Substitutions in a minibinder against a bacterial response regulator

Target, a two-component system response regulator: MSAKEKTILIVDDELEVSELFSEMLTLVGFQVRSSHHYQHAIESINTSPPDGIVLDVMMPETSGLEVLNFVRKHPIYRDIPVVIVSSKGFPVDIDNGVKAGANIYLTKPVSFPDLTRAVQNALQASR

Starting binder, 68 residues: DPRFINEKLLAFTEDELIAFLKREYELYYRYFRRRMSDPDEVAAQMAELAAVNEEVLAEYREEMAKRQ

Folding the sequences together gives this model.
């Protein structure tokens, strides 16, 4: 495996947002996969665990925190860095995400430099 | 200090960078307009992104001037 090509899984039900984040992360050298609902995200993780996850917790059918809970309770995946990117930015929402085990919480809209820096920092800190 | 610019963005022409930042802005504008009925709330939500994008463009121009 090439050490320079880390894989990021994006979990967000908004296709245009997923495409934007994929373009942003590809520009800084990541390989990117997308899932648009939590069941597909869990299947994708089990098939090929990513090096990091960008996760929207505001998905319509379930809380995106279920993906985070799955990762944090799993004996193999528990240390995968997770960056939450959500339209909810109240202190209670941020606290809930961090208490659930998110490494970083960002509020939409997220700029190119803020997203890419957050993912890079989360990957570095996870060692 | 090129905090916002990396080598991949420096490979863009200025027109390509402007187009990228506009597409980012328009995508989020549509995103929030679907979720907010008040245009003033959308504008407030977008204000920080607009400011950061202006800084990205300013930093790009500064870095390109240094390389001439």
């Amino acid at each position: 495996m090439s050490a320079k090509e880390k894989t990021i899984l994006i979990v967000d039900d908004e296709l245009e947002v997923s495409e934007l984040f994929s373009e942003m992360l590809t520009l800084v050298g990541f390989q990117v996969r997308s899932s648009h609902h939590y069941q597909h995200a869990i299947e994708s993780i089990n098939t090929s665990p990513p090096d990091g996850i960008v996760l929207d917790v505001m998905m319509p059918e379930t809380s995106g925190l279920e993906v985070l809970n799955f990762v944090r309770k799993h004996p193999i995946y528990r240390d995968i860095p997770v960056v939450i990117v959500s339209s909810k930015g109240f202190p209670v929402d941020i606290d809930n995400g961090v208490k659930a085990g998110a490494n970083i919480y960002l509020t939409k809209p997220v700029s190119f430099p803020d997203l890419t820096r957050a993912v890079q920092n989360a990957l570095q800190a996870s060692r | 200090d090129p905090r916002f610019i990396n080598e991949k963005l420096l490979a863009f022409t200025e027109d390509e960078l402007i187009a990228f930042l506009k597409r980012e802005y328009e995508l989020y504008y549509r995103y929030f307009r679907r979720r907010m009925s008040d245009p003033d709330e959308v504008a407030a939500q977008m204000a920080e992104l607009a400011a950061v994008n202006e800084e990205v463009l300013a930093e790009y121009r500064e870095e390109m001037a240094k390389r001439q």

The site comprised a hydrophobic patch on the target (Val17, Leu20, Met24, Leu27, Phe112), acidic residues beside it (Glu14, Glu16, Glu23) and the stretch from Lys108 to Pro113. The binder met it mainly through its second helix. All structures and binding effects here were computed, and experiments might show otherwise. Each mutant was compared with the template, the best design up to that point.

The mutant with phenylalanine 20 to leucine was set against the starting template, and its predicted binding was inferior. Binder Phe20 had rested on target Glu23, Leu27 and Phe112. The mutant could not be placed reliably, so the cause remained unclear.

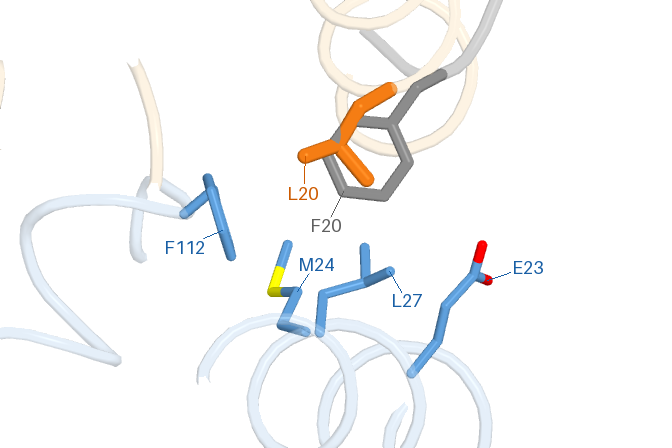
Phenylalanine 20 (old, gray) to leucine (new, orange), with target Glu23, Met24, Leu27 and Phe112 (blue). These views use one predicted model apiece and draw its polar contacts as dashes; the text goes by what most predictions agree on, which may be fewer bonds.

With phenylalanine 20 to glutamine and arginine 30 to methionine, affinity was estimated to be far lower than the template's. No dependable binding mode emerged. A polar amide probably suited the hydrophobic patch poorly, and methionine could not replace binder Arg30's salt bridge to target Glu16.

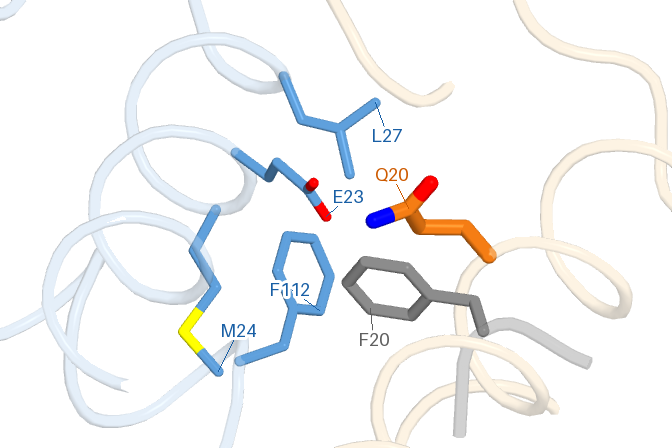
Phenylalanine 20 to glutamine, with target Glu23, Met24, Leu27 and Phe112.

For phenylalanine 12 to valine, predicted binding was higher. Both side chains touched target Leu27 from a binder loop. Binder Phe4 now reached target Phe112, and binder Asn6 hydrogen-bonded to the target's Val28 backbone, although binder Arg3 lost its bond to target Arg117. The smaller residue may have let the binder's N-terminal segment settle differently. This mutant became the template.

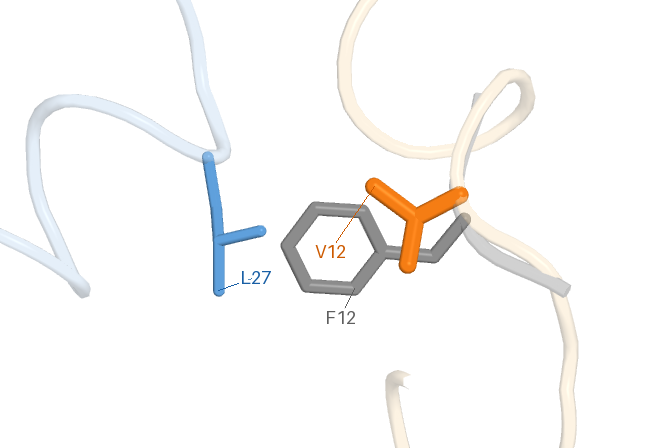
Phenylalanine 12 to valine beside target Leu27, with the old binder laid onto the new pose.

A mutant combining glutamate 16 to arginine, aspartate 40 to glycine and valine 52 to isoleucine showed superior modelled binding. Binder position 16, previously without a steady contact, formed a salt bridge to target Glu23, a charge reversal suited to this acidic edge. The longer Ile52 added target Ser111 to an existing contact with Pro113, while position 40 stayed off the interface. All three were carried forward, their separate effects unknown.

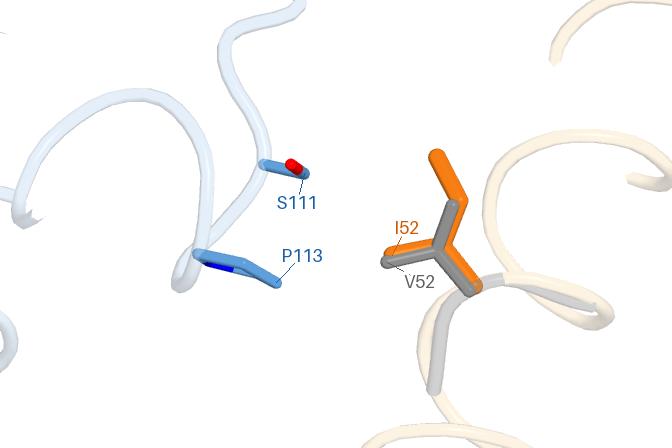
Valine 52 to isoleucine, with target Ser111 and Pro113.

With proline 2 to leucine, estimated affinity was close to the template's. The proline had only grazed target Gln124, and the leucine made no lasting contact. The template was retained.

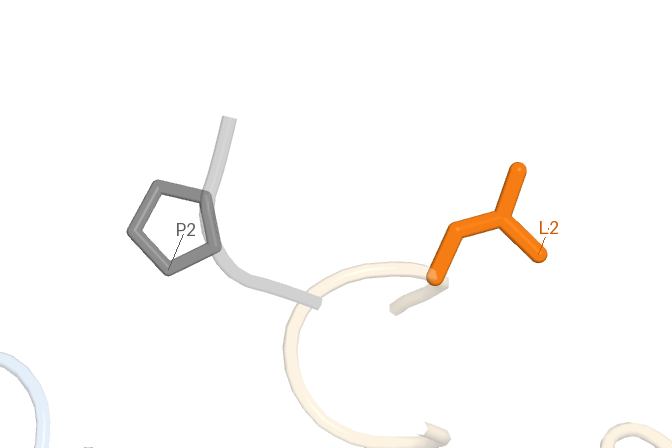
Proline 2 to leucine, with the old binder laid onto the new pose and no target residue near enough to draw.

For phenylalanine 20 to leucine together with tyrosine 28 to histidine, predicted binding was higher. Binder Leu20 kept the phenylalanine's partners, target Leu20, Glu23, Met24, Leu27 and Phe112. Binder His28 stayed on target Pro109 and Val110 but gave up the tyrosine's contact with target Leu20 and its hydrogen bond to the Val110 backbone. Binder Leu9 and Leu21 gained contacts with target Leu27 and Phe112, respectively, suggesting a closer fit around two smaller side chains. Since the same leucine had fared worse alone in the starting design, its effect seemed to depend on its surroundings. This became the new template.

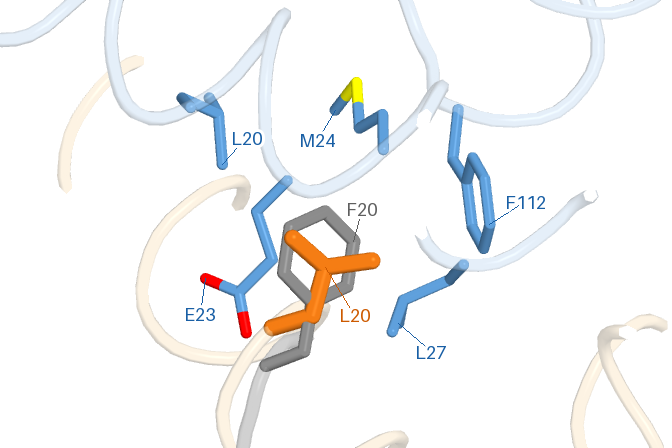
Phenylalanine 20 to leucine, with target Leu20, Glu23, Met24, Leu27 and Phe112.

Set against that template, the mutant with lysine 8 to arginine, tyrosine 31 to asparagine and glutamine 45 to leucine was computed to bind less well. Binder Arg8 lacked the lysine's salt bridge to target Glu5. The short Asn31 left target Lys108 and Pro109, where the tyrosine ring had lain, and merely brushed Glu14. Binder Leu45 scarcely reached target Pro109, offering little compensation.

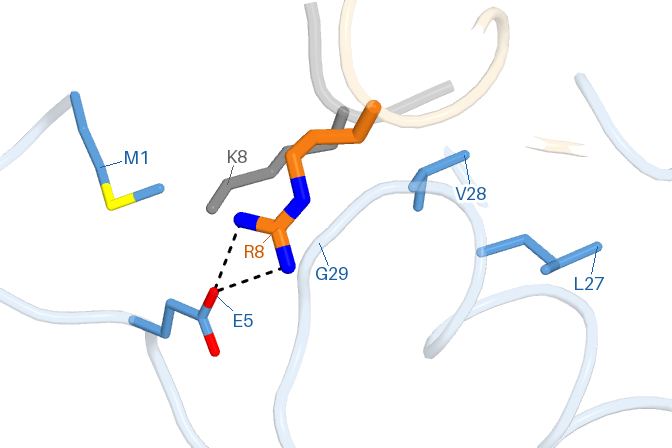
Lysine 8 to arginine, with target Glu5, Leu27, Val28 and Gly29.

With valine 12 to serine and phenylalanine 32 to leucine, affinity was estimated to be lower. Binder Ser12 nearly lost the valine's contact with target Leu27, while Leu32 still met target Pro109. Reduced hydrophobic cover at either position could have been responsible.

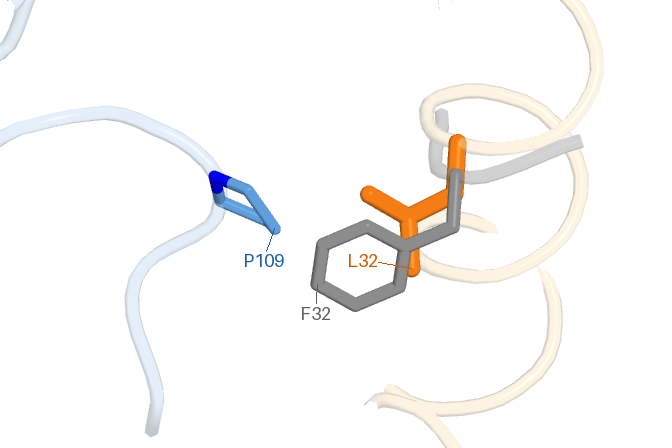
Phenylalanine 32 to leucine, with target Pro109.

For isoleucine 5 to leucine, lysine 8 to arginine and leucine 27 to valine, predicted binding was lower. Binder position 5 remained off the target, Arg8 kept the bridge to target Glu5, and Val27 kept target Glu16, Val17 and Leu20. The losses lay elsewhere: binder Leu9 parted from target Leu27, and binder Arg16 from target Glu23.

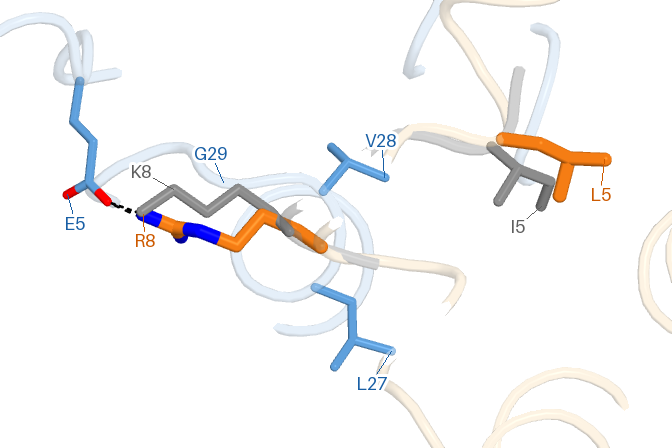
Lysine 8 to arginine and isoleucine 5 to leucine, with target Glu5, Leu27, Val28 and Gly29.

The mutant with asparagine 6 to glutamate, leucine 20 to glutamate and valine 56 to tryptophan was far inferior in modelled binding, with no trustworthy placement. Glutamate at binder position 20 would put negative charge in the hydrophobic patch, next to target Glu23, a likely penalty. The other substitutions may have disturbed binder Asn6's bond to target Val28 and crowded target Pro113.

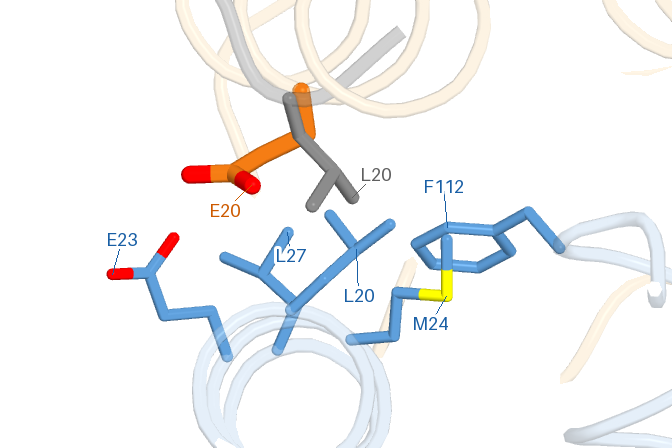
Leucine 20 to glutamate, with target Leu20, Glu23, Met24, Leu27 and Phe112.

With leucine 9 to isoleucine and glutamate 24 to methionine, estimated affinity fell far below the template's. The β-branched Ile9 touched target Val28 and Phe112 but lost both packing and a backbone hydrogen bond with target Leu27. Binder Met24 still lay against target Leu20, Met24 and Ser111, but traded the glutamate's hydrogen bond to the Phe112 backbone for simple packing. Either change could have contributed.

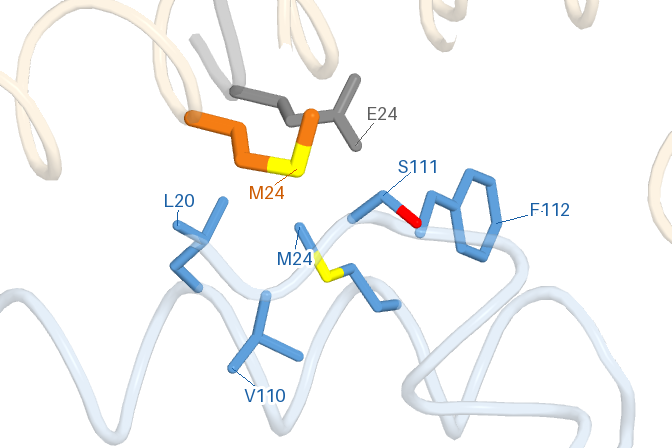
Glutamate 24 to methionine, with target Leu20, Met24, Val110, Ser111 and Phe112.

For isoleucine 5 to leucine alone, predicted binding was steady. Neither side chain engaged the target, and the template stayed.

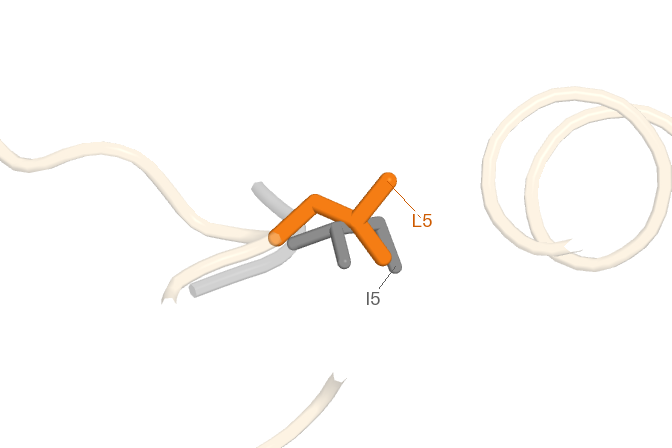
Isoleucine 5 to leucine, with no target residue near enough to draw.

The mutant with leucine 9 to lysine, arginine 23 to isoleucine and glutamate 24 to arginine was predicted to be far inferior, and its position on the target was uncertain. Lysine brought charge where binder Leu9 had covered target Leu27 and Phe112. Isoleucine could not keep the salt bridge to target Glu23, nor could arginine accept a hydrogen bond from the target's Phe112 backbone.

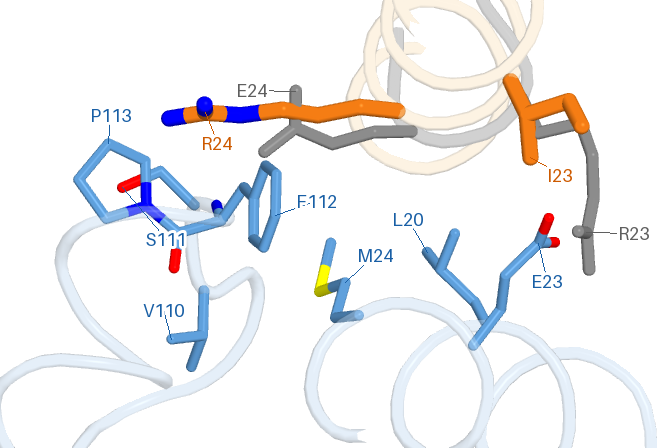
Glutamate 24 to arginine and arginine 23 to isoleucine, laid onto the earlier pose, with target Leu20, Glu23, Met24 and Phe112.

With glutamate 24 to serine and leucine 27 to valine, affinity was estimated to be close to the template's. Binder Ser24 touched only target Leu20, losing the bond to Phe112, while Val27 kept the leucine's partners. That bond thus appeared dispensable here, perhaps offset by new contacts from binder Tyr31 to target Glu14 and Ser87. Neither substitution was adopted.

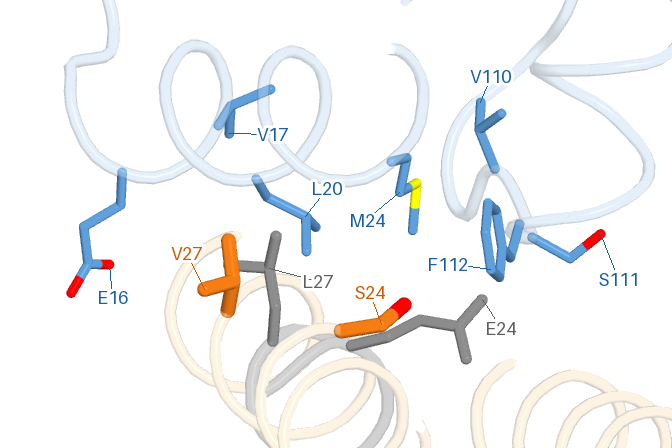
Glutamate 24 to serine and leucine 27 to valine, with target Glu16, Val17, Leu20, Met24 and Phe112.

For lysine 8 to asparagine, leucine 27 to valine and tyrosine 31 to glutamate, predicted binding was far lower, without a reliable pose. Asparagine could not form the salt bridge to target Glu5. Glutamate removed the ring from target Lys108 and Pro109 and may also have been repelled by target Glu14.

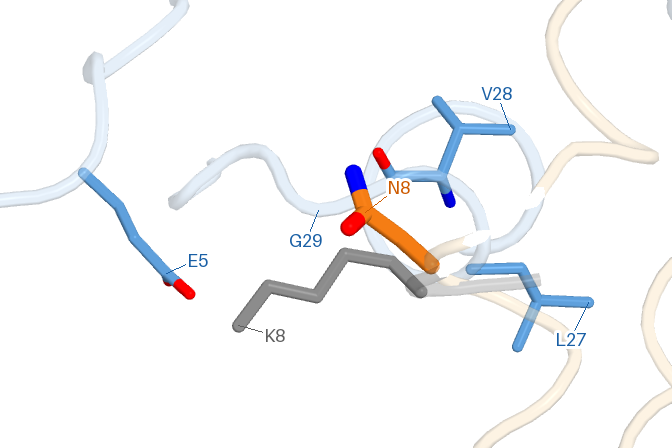
Lysine 8 to asparagine, laid onto the earlier pose, with target Glu5, Leu27, Val28 and Gly29.

The mutant with just lysine 8 to arginine and leucine 27 to valine was inferior to the template in computed binding. Both residues kept their partners, so their own contacts did not explain the drop. Elsewhere, binder Leu9 lost its backbone bond to target Leu27, and binder His28 left target Val110.

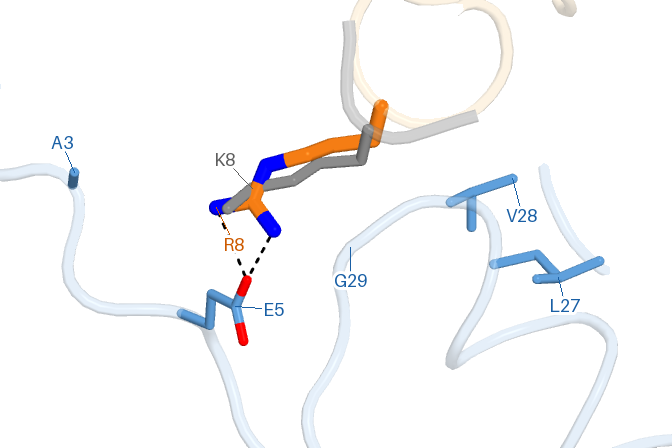
Lysine 8 to arginine, with target Glu5, Leu27, Val28 and Gly29.

With lysine 8 to methionine, leucine 27 to lysine and leucine 49 to phenylalanine, estimated affinity was far lower, and no convincing complex formed. Binder Lys27 would place a charge against target Val17 and Leu20, plausibly a cost despite nearby Glu16. The loss of the bridge to target Glu5 and the added bulk near target Ser111 could not be judged separately.

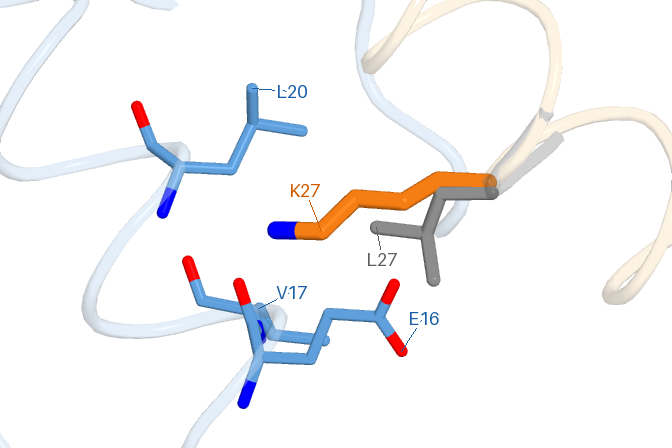
Leucine 27 to lysine, laid onto the earlier pose, with target Glu16, Val17 and Leu20.

For lysine 8 to serine, predicted binding was steady. Serine kept target Val28 but lost Gly29 and the salt bridge to Glu5, suggesting that this bridge contributed little. The template was unchanged.

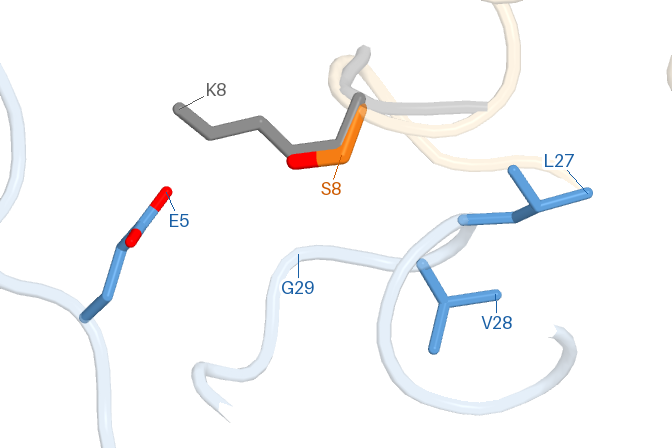
Lysine 8 to serine, with target Glu5, Leu27, Val28 and Gly29.

The best design carried Val12, Arg16, Leu20, His28, Gly40 and Ile52. It had a confidently modelled interface and was predicted to bind far better than the starting binder.

Final binder: DPRFINEKLLAVTEDRLIALLKREYELHYRYFRRRMSDPGEVAAQMAELAAINEEVLAEYREEMAKRQ

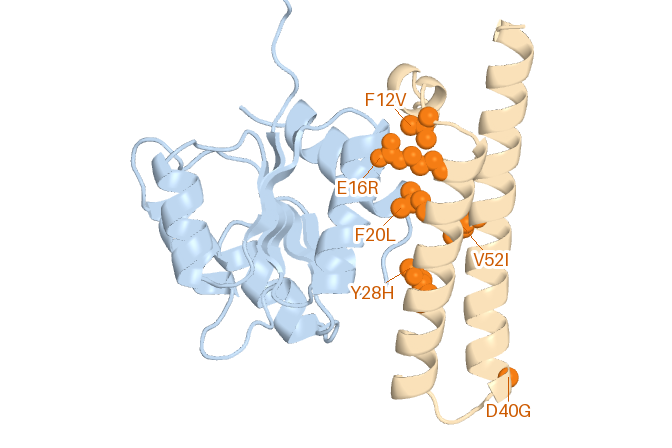
The final complex, with the target pale blue, the binder pale orange and the side chains that differ from the start as orange spheres.

Overall, the predictions favored moderately sized hydrophobic side chains at binder positions 9, 12, 20 and 27, covering target Val17, Leu20, Met24, Leu27 and Phe112. Valine at 12 was the only gain traced to a single substitution. Around this core, the favored design set binder Arg16, Arg23 and Arg30 against target Glu23 and Glu16, the rings of His28, Tyr31 and Phe32 against target Pro109, and Phe4, Ile52 and Val56 against target Pro113. Binder Glu24 bonded to the target's Phe112 backbone, though serine was tolerated in one combination, and positions 2, 5 and 8 each accepted a neutral substitution. The predictions argued against charge at binder positions 9, 20 and 27, polar residues at 12 and 20, loss of the ring at 31, and arginine at 8, although each was tested only alongside other substitutions.